The starting design is an antibody Fv that sits with loops from both its heavy chain (HC) and light chain (LC) against a bacteriophage HNH endonuclease. Every structure and binding verdict here is a prediction from a modelled interface, not a measurement.

The target: MPRKGTPKKTGPSQETRELVYERDGCRCARCGRHAGNGPMSIQHRRARGMGGTRQPNTNSPSNLILLCGDGVRGCHGHIEQNRAEARKAGYNIPQFVANPETIPVQYWDGRTYLLKDNGGKECLS

The starting antibody, numbered sequentially along each chain: VH: QVQLVESGGGVVQPGRSLRLSCAASGFTLRPLIMHWVRQAPGKGLEWVAVIFLDGEDKYSVDSVKGRFTISRDNSKNTLFLQMNSLRAEDTAVYYCAKNVPLSFSLLIMDVWGQGTTVTVSS VL: QSVLTQPPSVSAAPGQKVTISCSGSSSIFEDNGVSWYQQLPGTAPKLLIYDDNKRPSGIPDRFSGSKSGTSTTLGITGLQTGDEADYYCGTLDDSLKQGVFGGGTKLTVL

Folding the sequences together gives this model.
């Protein structure tokens, strides 16, 4: 372990990342593009704030969603640049919301789901 | 067919309590975000409170925090507003409203009840 | 004192067009869509417009919405005497952790 610049534990564990990929079928939740067809990233629906330790579920599967691209490109970049659209589709959750499990999200298949802390999802439509 | 009906309003003295009910019919309450909105006589709309699906995530306007509690009983398909320590400025028509389903864009209230009147006077 | 500012009243003749503005900070409109509500005298509010410019089923297309910067606008064309009502814009205010409405605009059709 490096002594200076202590490693930050700000992202989800490898186990959680694998769970999110499996839950989302290795596809972008927004457009359905398969991970084999380009870069993918995991987005925090409720963004990490300056006090990230105050929100213990920040890295829970319910707050994580698989999107193509990165913070500037693809669907991930698109929803970062279009916050109101992201909010209405469930990709963006206000900072004050305590439980991402209660916030529906619309997937590429036209259906809406609740994402669970255990890594499952419940179809609402 | 989709309907919300408020009840429990009345005339009470300051410092007293009332409990409002909102009965839902034609749809299941459980998957929906629900709101209370009030309107004082001759005034505009004021959002009061919201409750999420789990019944634990709930938020209210600062003027009622600590006094009003929103709750739901999904088995009875009913929303509640417990109003304690009532004040004259709480006098209003109280509406319950459902948010549109399947989206987190708060304050898209597509179905409203007809309201129940609360009058707080000595 | 409202985060959202509306003119208190507007008026126009039958058959004319009117617009009702709703002003707020750019940050509130960047994060959240705006809804518009009609309240006919003695009745509960009714949703007219959501997500800035979308109409629910049953709302005629003479009602429209738009958003530009720090302002949103409800447009009503072909005014009818039955359009005489109070109109409210509404949205979520993330910083206040609550819903907010504009102060309301009384439309008079003369």
């Amino acid at each position: 372990m490096p002594r200076k610049g202590t490693p930050k534990k700000t992202g989800p564990s490898q186990e959680t990342r694998e769970l999110v990929y499996e839950r989302d079928g290795c596809r972008c939740a927004r457009c359905g593009r398969h991970a084999g067809n380009g870069p993918m990233s995991i987005q925090h629906r409720r963004a990490r704030g300056m006090g990230g330790t105050r929100q213990p579920n920040t890295n829970s599967p319910s707050n994580l969603i698989l999107l193509c691209g990165d913070g500037v490109r693809g669907c991930h970049g698109h929803i970062e640049q279009n916050r109101a659209e992201a909010r209405k589709a469930g990709y963006n959750i206000p900072q004050f919301v305590a439980n991402p499990e209660t916030i529906p999200v619309q997937y590429w298949d036209g259906r809406t789901y609740l994402l669970k802390d255990n890594g499952g999802k419940e179809c609402l439509s | 067919q989709v309907q919300l009906v408020e009840s429990g309003g009345g005339v009470v003295q300051p410092g007293r309590s009332l409990r409002l009910s909102c009965a839902a019919s034609g749809f299941t309450l459980r998957p929906l975000i629900m709101h209370w909105v009030r309107q004082a006589p001759g005034k505009g709309l004021e959002w009061v409170a919201v409750i999420f699906l789990d019944g634990e995530d709930k938020y209210s306007v600062d003027s009622v925090k600590g006094r009003f509690t929103i709750s739901r009983d999904n088995s009875k398909n009913t929303l509640f507003l417990q109003m304690n320590s009532l004040r004259a400025e709480d006098t209003a028509v109280y509406y319950c409203a459902k948010n549109v389903p399947l989206s987190f864009s708060l304050l898209i209230m597509d179905v409203w009840g007809q309201g129940t009147t609360v009058t707080v006077s000595s | 004192q409202s985060v959202l500012t509306q003119p208190p009243s507007v008026s126009a003749a039958p058959g004319q067009k009117v617009t009702i503005s709703c002003s707020g900070s750019s940050s509130i409109f960047e994060d959240n869509g705006v809804s518009w509500y009609q309240q006919l005298p003695g009745t509960a509010p009714k949703l007219l417009i959501y997500d800035d410019n979308k109409r629910p089923s049953g709302i005629p297309d003479r009602f429209s919405g738009s958003k530009s910067g720090t302002s949103t606008t409800l447009g009503i064309t072909g005014l009818q005497t039955g359009d005489e009502a109070d109109y409210y814009c509404g949205t979520l205010d993330d910083s206040l952790k609550q819903g907010v409405f504009g102060g309301g605009t009384k439309l008079t059709v003369l």

HC F52, L53, L102 and F104 cover a largely nonpolar surface that includes target I103, L114 and L124, while HC Y59, LC L92 and LC K97 gather around target F96. Along a basic target helix, LC E30 and D31 form salt bridges with target R83, and LC D94 with target R87. This is the first baseline, and only a design that outperforms the baseline replaces it.

What happens with HC L102I, HC S103L and LC L92I together? Predicted affinity decreases. HC I102 gives up leucine's contacts with target T112, L124 and S125, and HC L103 loses serine's hydrogen bond to the target K88 backbone. LC I92 still meets target F96, but LC E30 loses its bonds to target R83 and A84. No single change can be blamed.

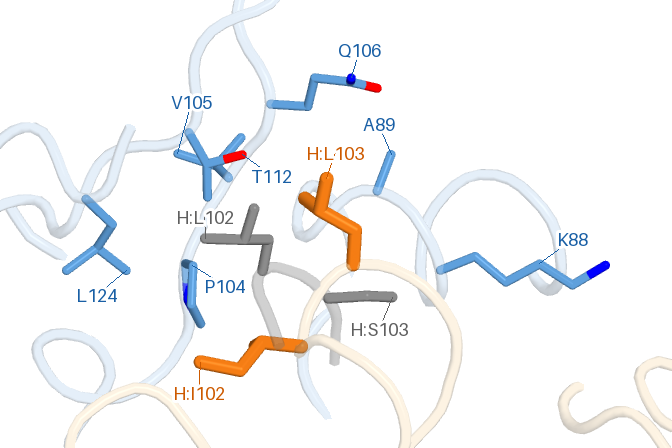
HC L102I and S103L near target K88, T112 and L124, with old side chains gray, new ones orange and target residues blue. Each close-up shows one of several predicted models, with close polar atoms joined by dashes; the text goes by what most predictions agree on, which may be fewer bonds.

How does LC N32E fare? The modelled interface deteriorates. Asparagine hydrogen-bonds to target R87, and although glutamate looks like a natural partner for arginine, it cannot be placed reliably. Another acid beside LC E30 and D31 may crowd the loop with negative charge.

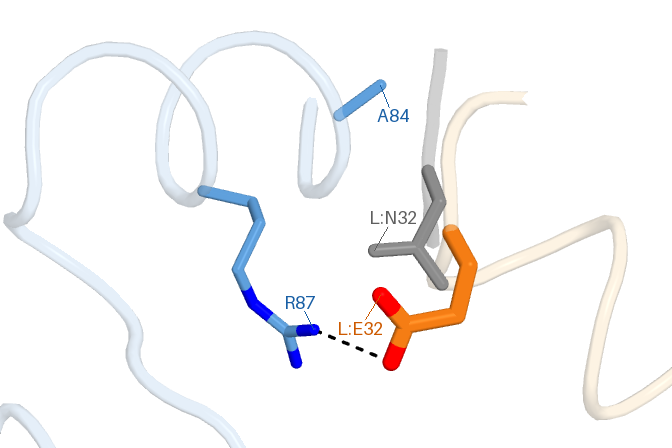
LC N32E beside target A84 and R87.

What about HC L53I, HC F104E and LC D31E? The combination is predicted to be severely damaging. In the baseline, HC L53 touches target L114, HC F104 lies against target R87, P94, V97 and I103, and LC D31 pairs with target R83. The new design has no dependable placement. Putting a charge in phenylalanine's mostly greasy site is a plausible cause, though it is not isolated.

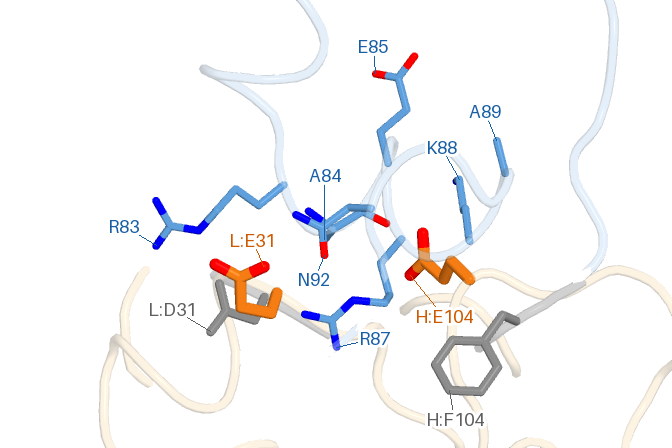
HC F104E and LC D31E, laid onto the baseline's pose near target R83, R87 and K88.

Where do HC D57S, HC L102V and LC N32V lead? They are predicted to diminish binding. The original residues respectively hydrogen-bond to the target N99 backbone, rest against the patch around target L124, and hydrogen-bond to target R87. Shorter or less polar replacements may forfeit these contacts, but their positions are too uncertain to tell.

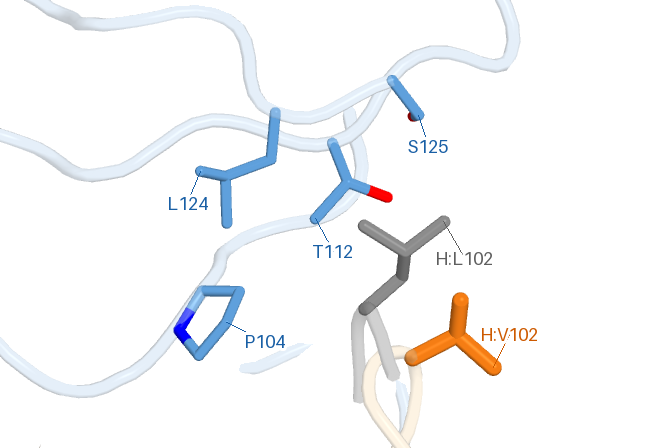
HC L102V with target P104, T112, L124 and S125.

And HC D57Q by itself? Predicted affinity increases, making this the new baseline. Aspartate hydrogen-bonds to the target N99 backbone, whereas glutamine lies along target A98 and N99, bonds to both backbones and also hydrogen-bonds to target T102. Its extra reach, with an amide that both donates and accepts hydrogen bonds, probably suits this loop.

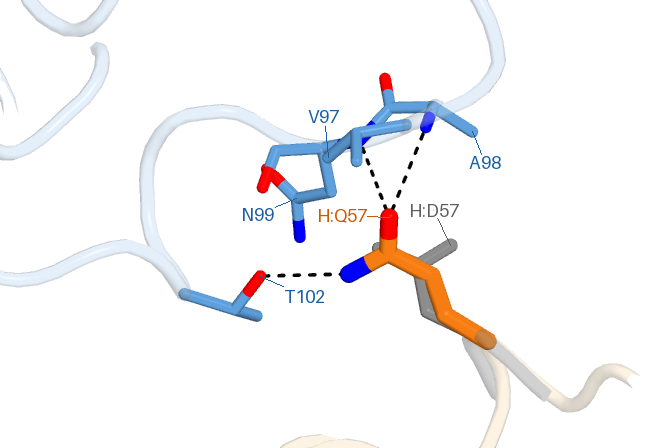
HC D57Q next to target A98, N99 and T102.

What does LC D94N do? It is predicted to be damaging. The salt bridge to target R87 gives way to glancing contact with target R87, P94 and F96. Asparagine is nearly the same shape as aspartate, which suggests that the charge matters.

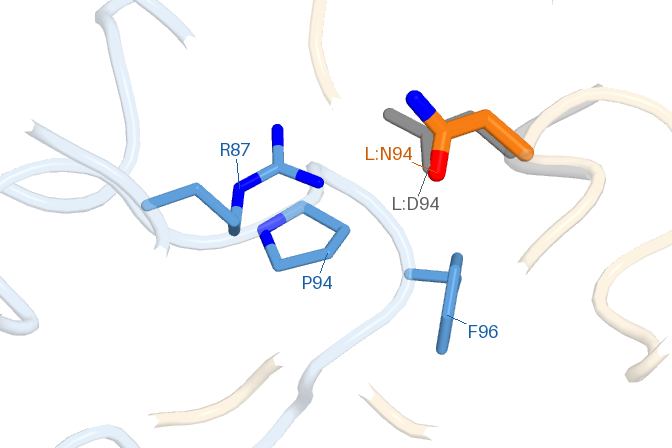
LC D94N among target R87, P94 and F96.

Does LC K97R make a difference? Predicted affinity holds about level, and the baseline stays. Either long, basic side chain can lean against the ring of target F96.

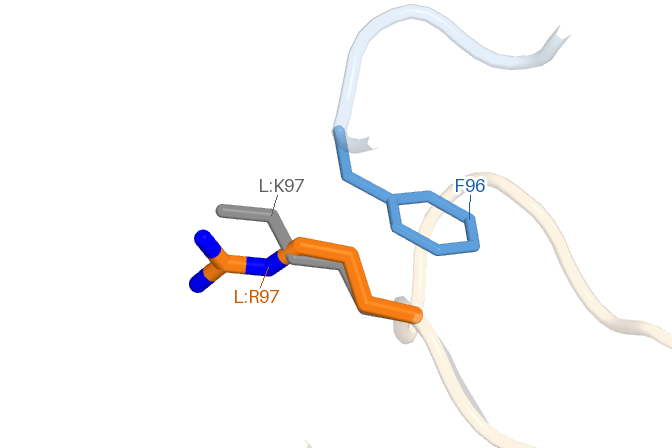
LC K97R beside target F96.

What comes of HC L102G, HC S105T and LC E30D? The set is predicted to be tolerated, without displacing the baseline. Glycine drops leucine's contacts with target T112 and L124, while threonine, like serine, only grazes the target. LC D30 has a backbone hydrogen bond with target A84 in place of glutamate's salt bridge to target R83. The contacts do not make clear why these losses cost so little.

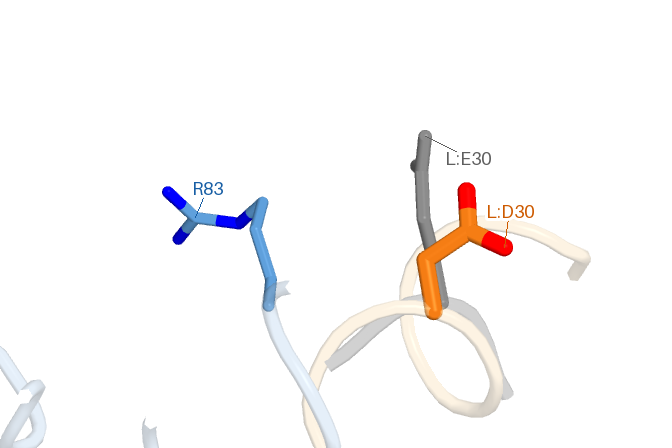
LC E30D near target R83.

How about HC S105T alone? The modelled interface is essentially unchanged, so the baseline stands. Both residues merely brush target K88, apparently leaving the added methyl group little to do.

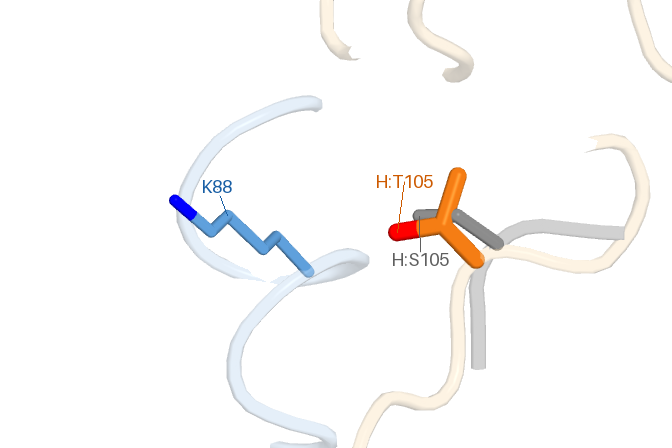
HC S105T near target K88.

What if HC D54R is paired with LC D94E? Predicted affinity decreases sharply. The baseline sets HC D54 against target T102 and bridges LC D94 to target R87, but neither replacement can be located with confidence. Both are longer and one reverses a charge, so either could upset the fit.

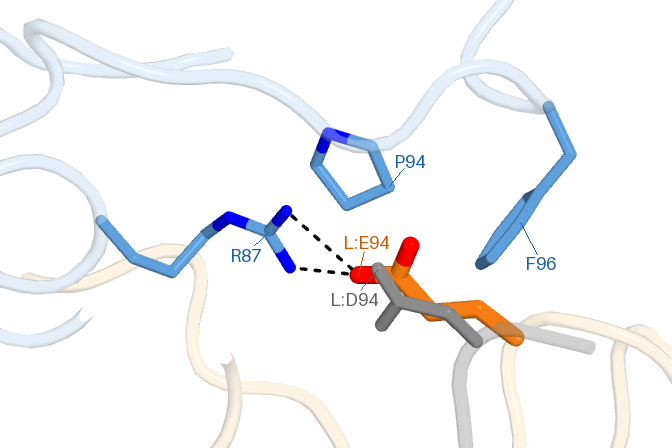
LC D94E with target R87, P94 and F96.

What is the effect of HC L102G on its own? It is predicted to be tolerated, with no gain to carry forward. Leucine's packing against target T112 and L124 dwindles to faint contact with target P104 and T112, and HC F104 loses touch with target V97. The leucine side chain seems dispensable despite its contacts.

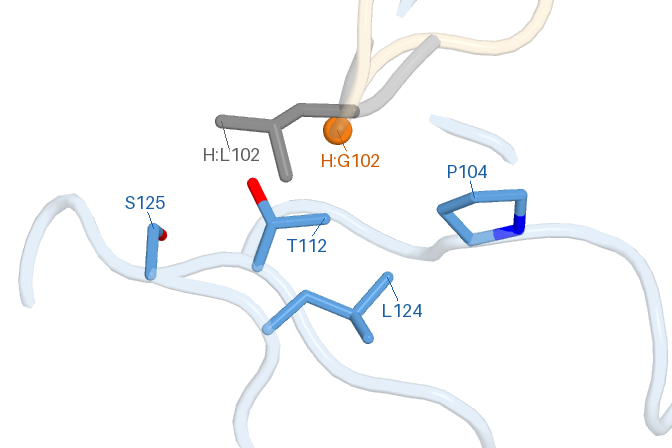
HC L102G near target P104, T112 and L124.

How do HC F104P, HC S105T and LC G33A work out? The modelled interface improves greatly, and all three enter the baseline. Where phenylalanine meets target R87, P94, V97 and I103, proline nestles against target K88, A89, G90 and P104, perhaps also stiffening its own loop. LC A33 adds packing against target K88 that glycine lacks, while HC T105 still only skims that residue. Elsewhere, LC L92 gains contact with target P94 and HC R30 loses its salt bridge to target E122. Since HC S105T alone is neutral, the proline, the alanine or the combination probably accounts for the gain.

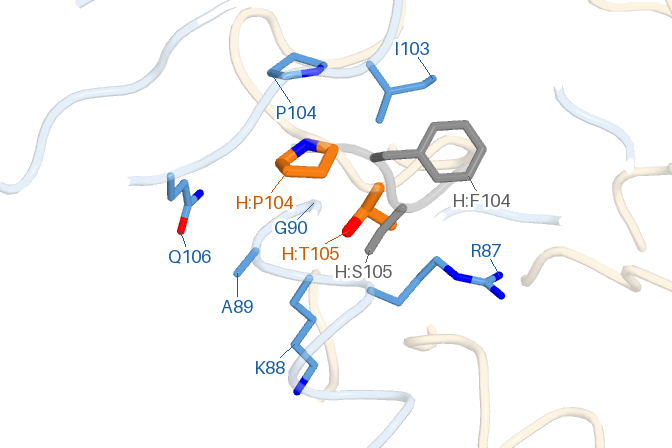
HC F104P and S105T alongside target K88, A89, G90 and P104.

What follows from LC D31Y with LC K97R? The pair is predicted to boost binding, and both join the baseline. Tyrosine trades the salt bridge with target R83 for packing across target R83, R87 and N92, while LC R97 keeps the contact with target F96. HC L29 now reaches target L124, though LC L92 lets go of target P94. With LC K97R neutral in an earlier baseline, tyrosine is the likelier contributor, as aromatic rings often sit well against arginine.

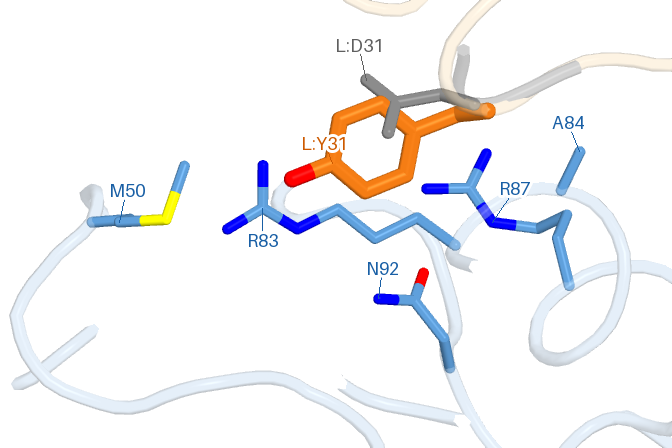
LC D31Y among target R83, R87 and N92.

And HC D54S together with LC D94Y? The modelled interface deteriorates badly. The aspartates contact target T102 and R87 respectively, whereas the new design has no trustworthy arrangement. Losing the LC D94 salt bridge is a reasonable suspect, but the serine may share responsibility.

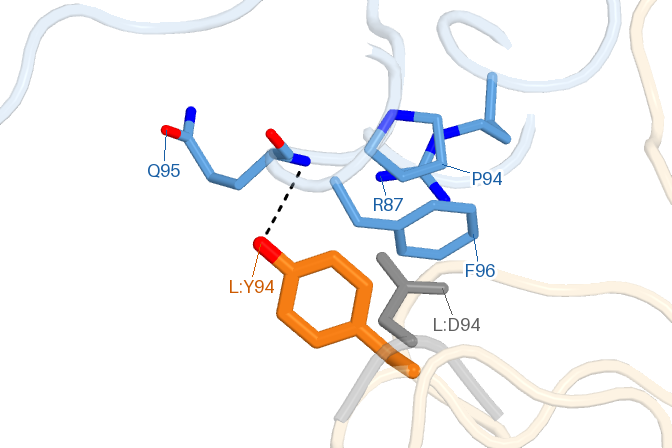
LC D94Y near target R87, P94, Q95 and F96.

What does HC F52Y bring? Predicted affinity decreases. Either ring rests against target I103, yet contacts vanish elsewhere: HC L29 with target L124, HC L32 with target P104, and HC L106 with target F96. The added hydroxyl may nudge the heavy chain out of position.

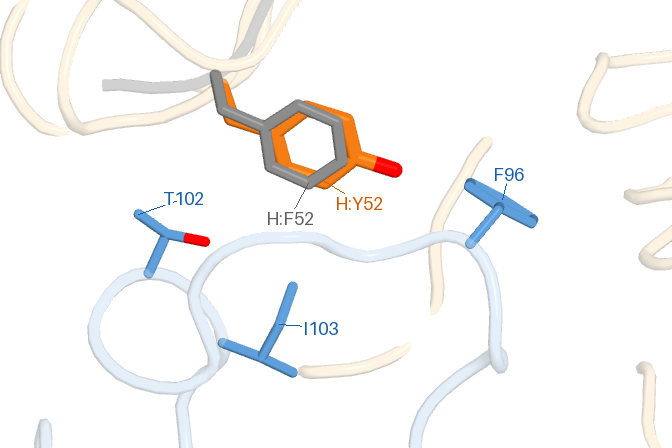
HC F52Y beside target F96, T102 and I103.

The best design carries HC D57Q, F104P and S105T with LC D31Y, G33A and K97R, and its predicted affinity is far above that of the start.

Its sequence: VH: QVQLVESGGGVVQPGRSLRLSCAASGFTLRPLIMHWVRQAPGKGLEWVAVIFLDGEQKYSVDSVKGRFTISRDNSKNTLFLQMNSLRAEDTAVYYCAKNVPLSPTLLIMDVWGQGTTVTVSS VL: QSVLTQPPSVSAAPGQKVTISCSGSSSIFEYNAVSWYQQLPGTAPKLLIYDDNKRPSGIPDRFSGSKSGTSTTLGITGLQTGDEADYYCGTLDDSLRQGVFGGGTKLTVL

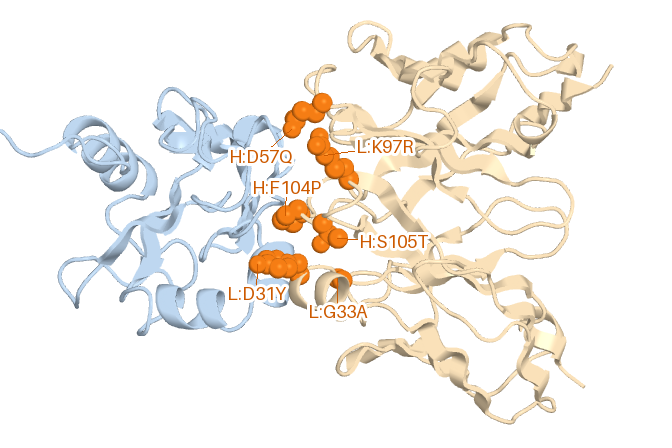
The whole final complex, with the target pale blue, the antibody pale orange and side chains that differ from the start as orange spheres.

Against this target, the predictions favor meeting the basic helix with a mix of chemistries: tyrosine at LC 31 across target R83 and R87, with asparagine at LC 32 and aspartate at LC 94 bonding to target R87. They favor glutamine at HC 57 for the backbone of target A98 and N99, phenylalanine at HC 52 against target I103, and compact proline at HC 104 together with alanine at LC 33 around target K88. HC Y59, HC L106, LC L92 and a long side chain at LC 97 surround target F96.

There is latitude for glycine at HC 102, serine or threonine at HC 105, and lysine or arginine at LC 97. The predictions discourage an extra acid at LC 32, a ring hydroxyl at HC 52, and replacing LC D94. Replacing HC D54 or putting a charge at HC 104 also looks risky, although that evidence comes only from combined changes.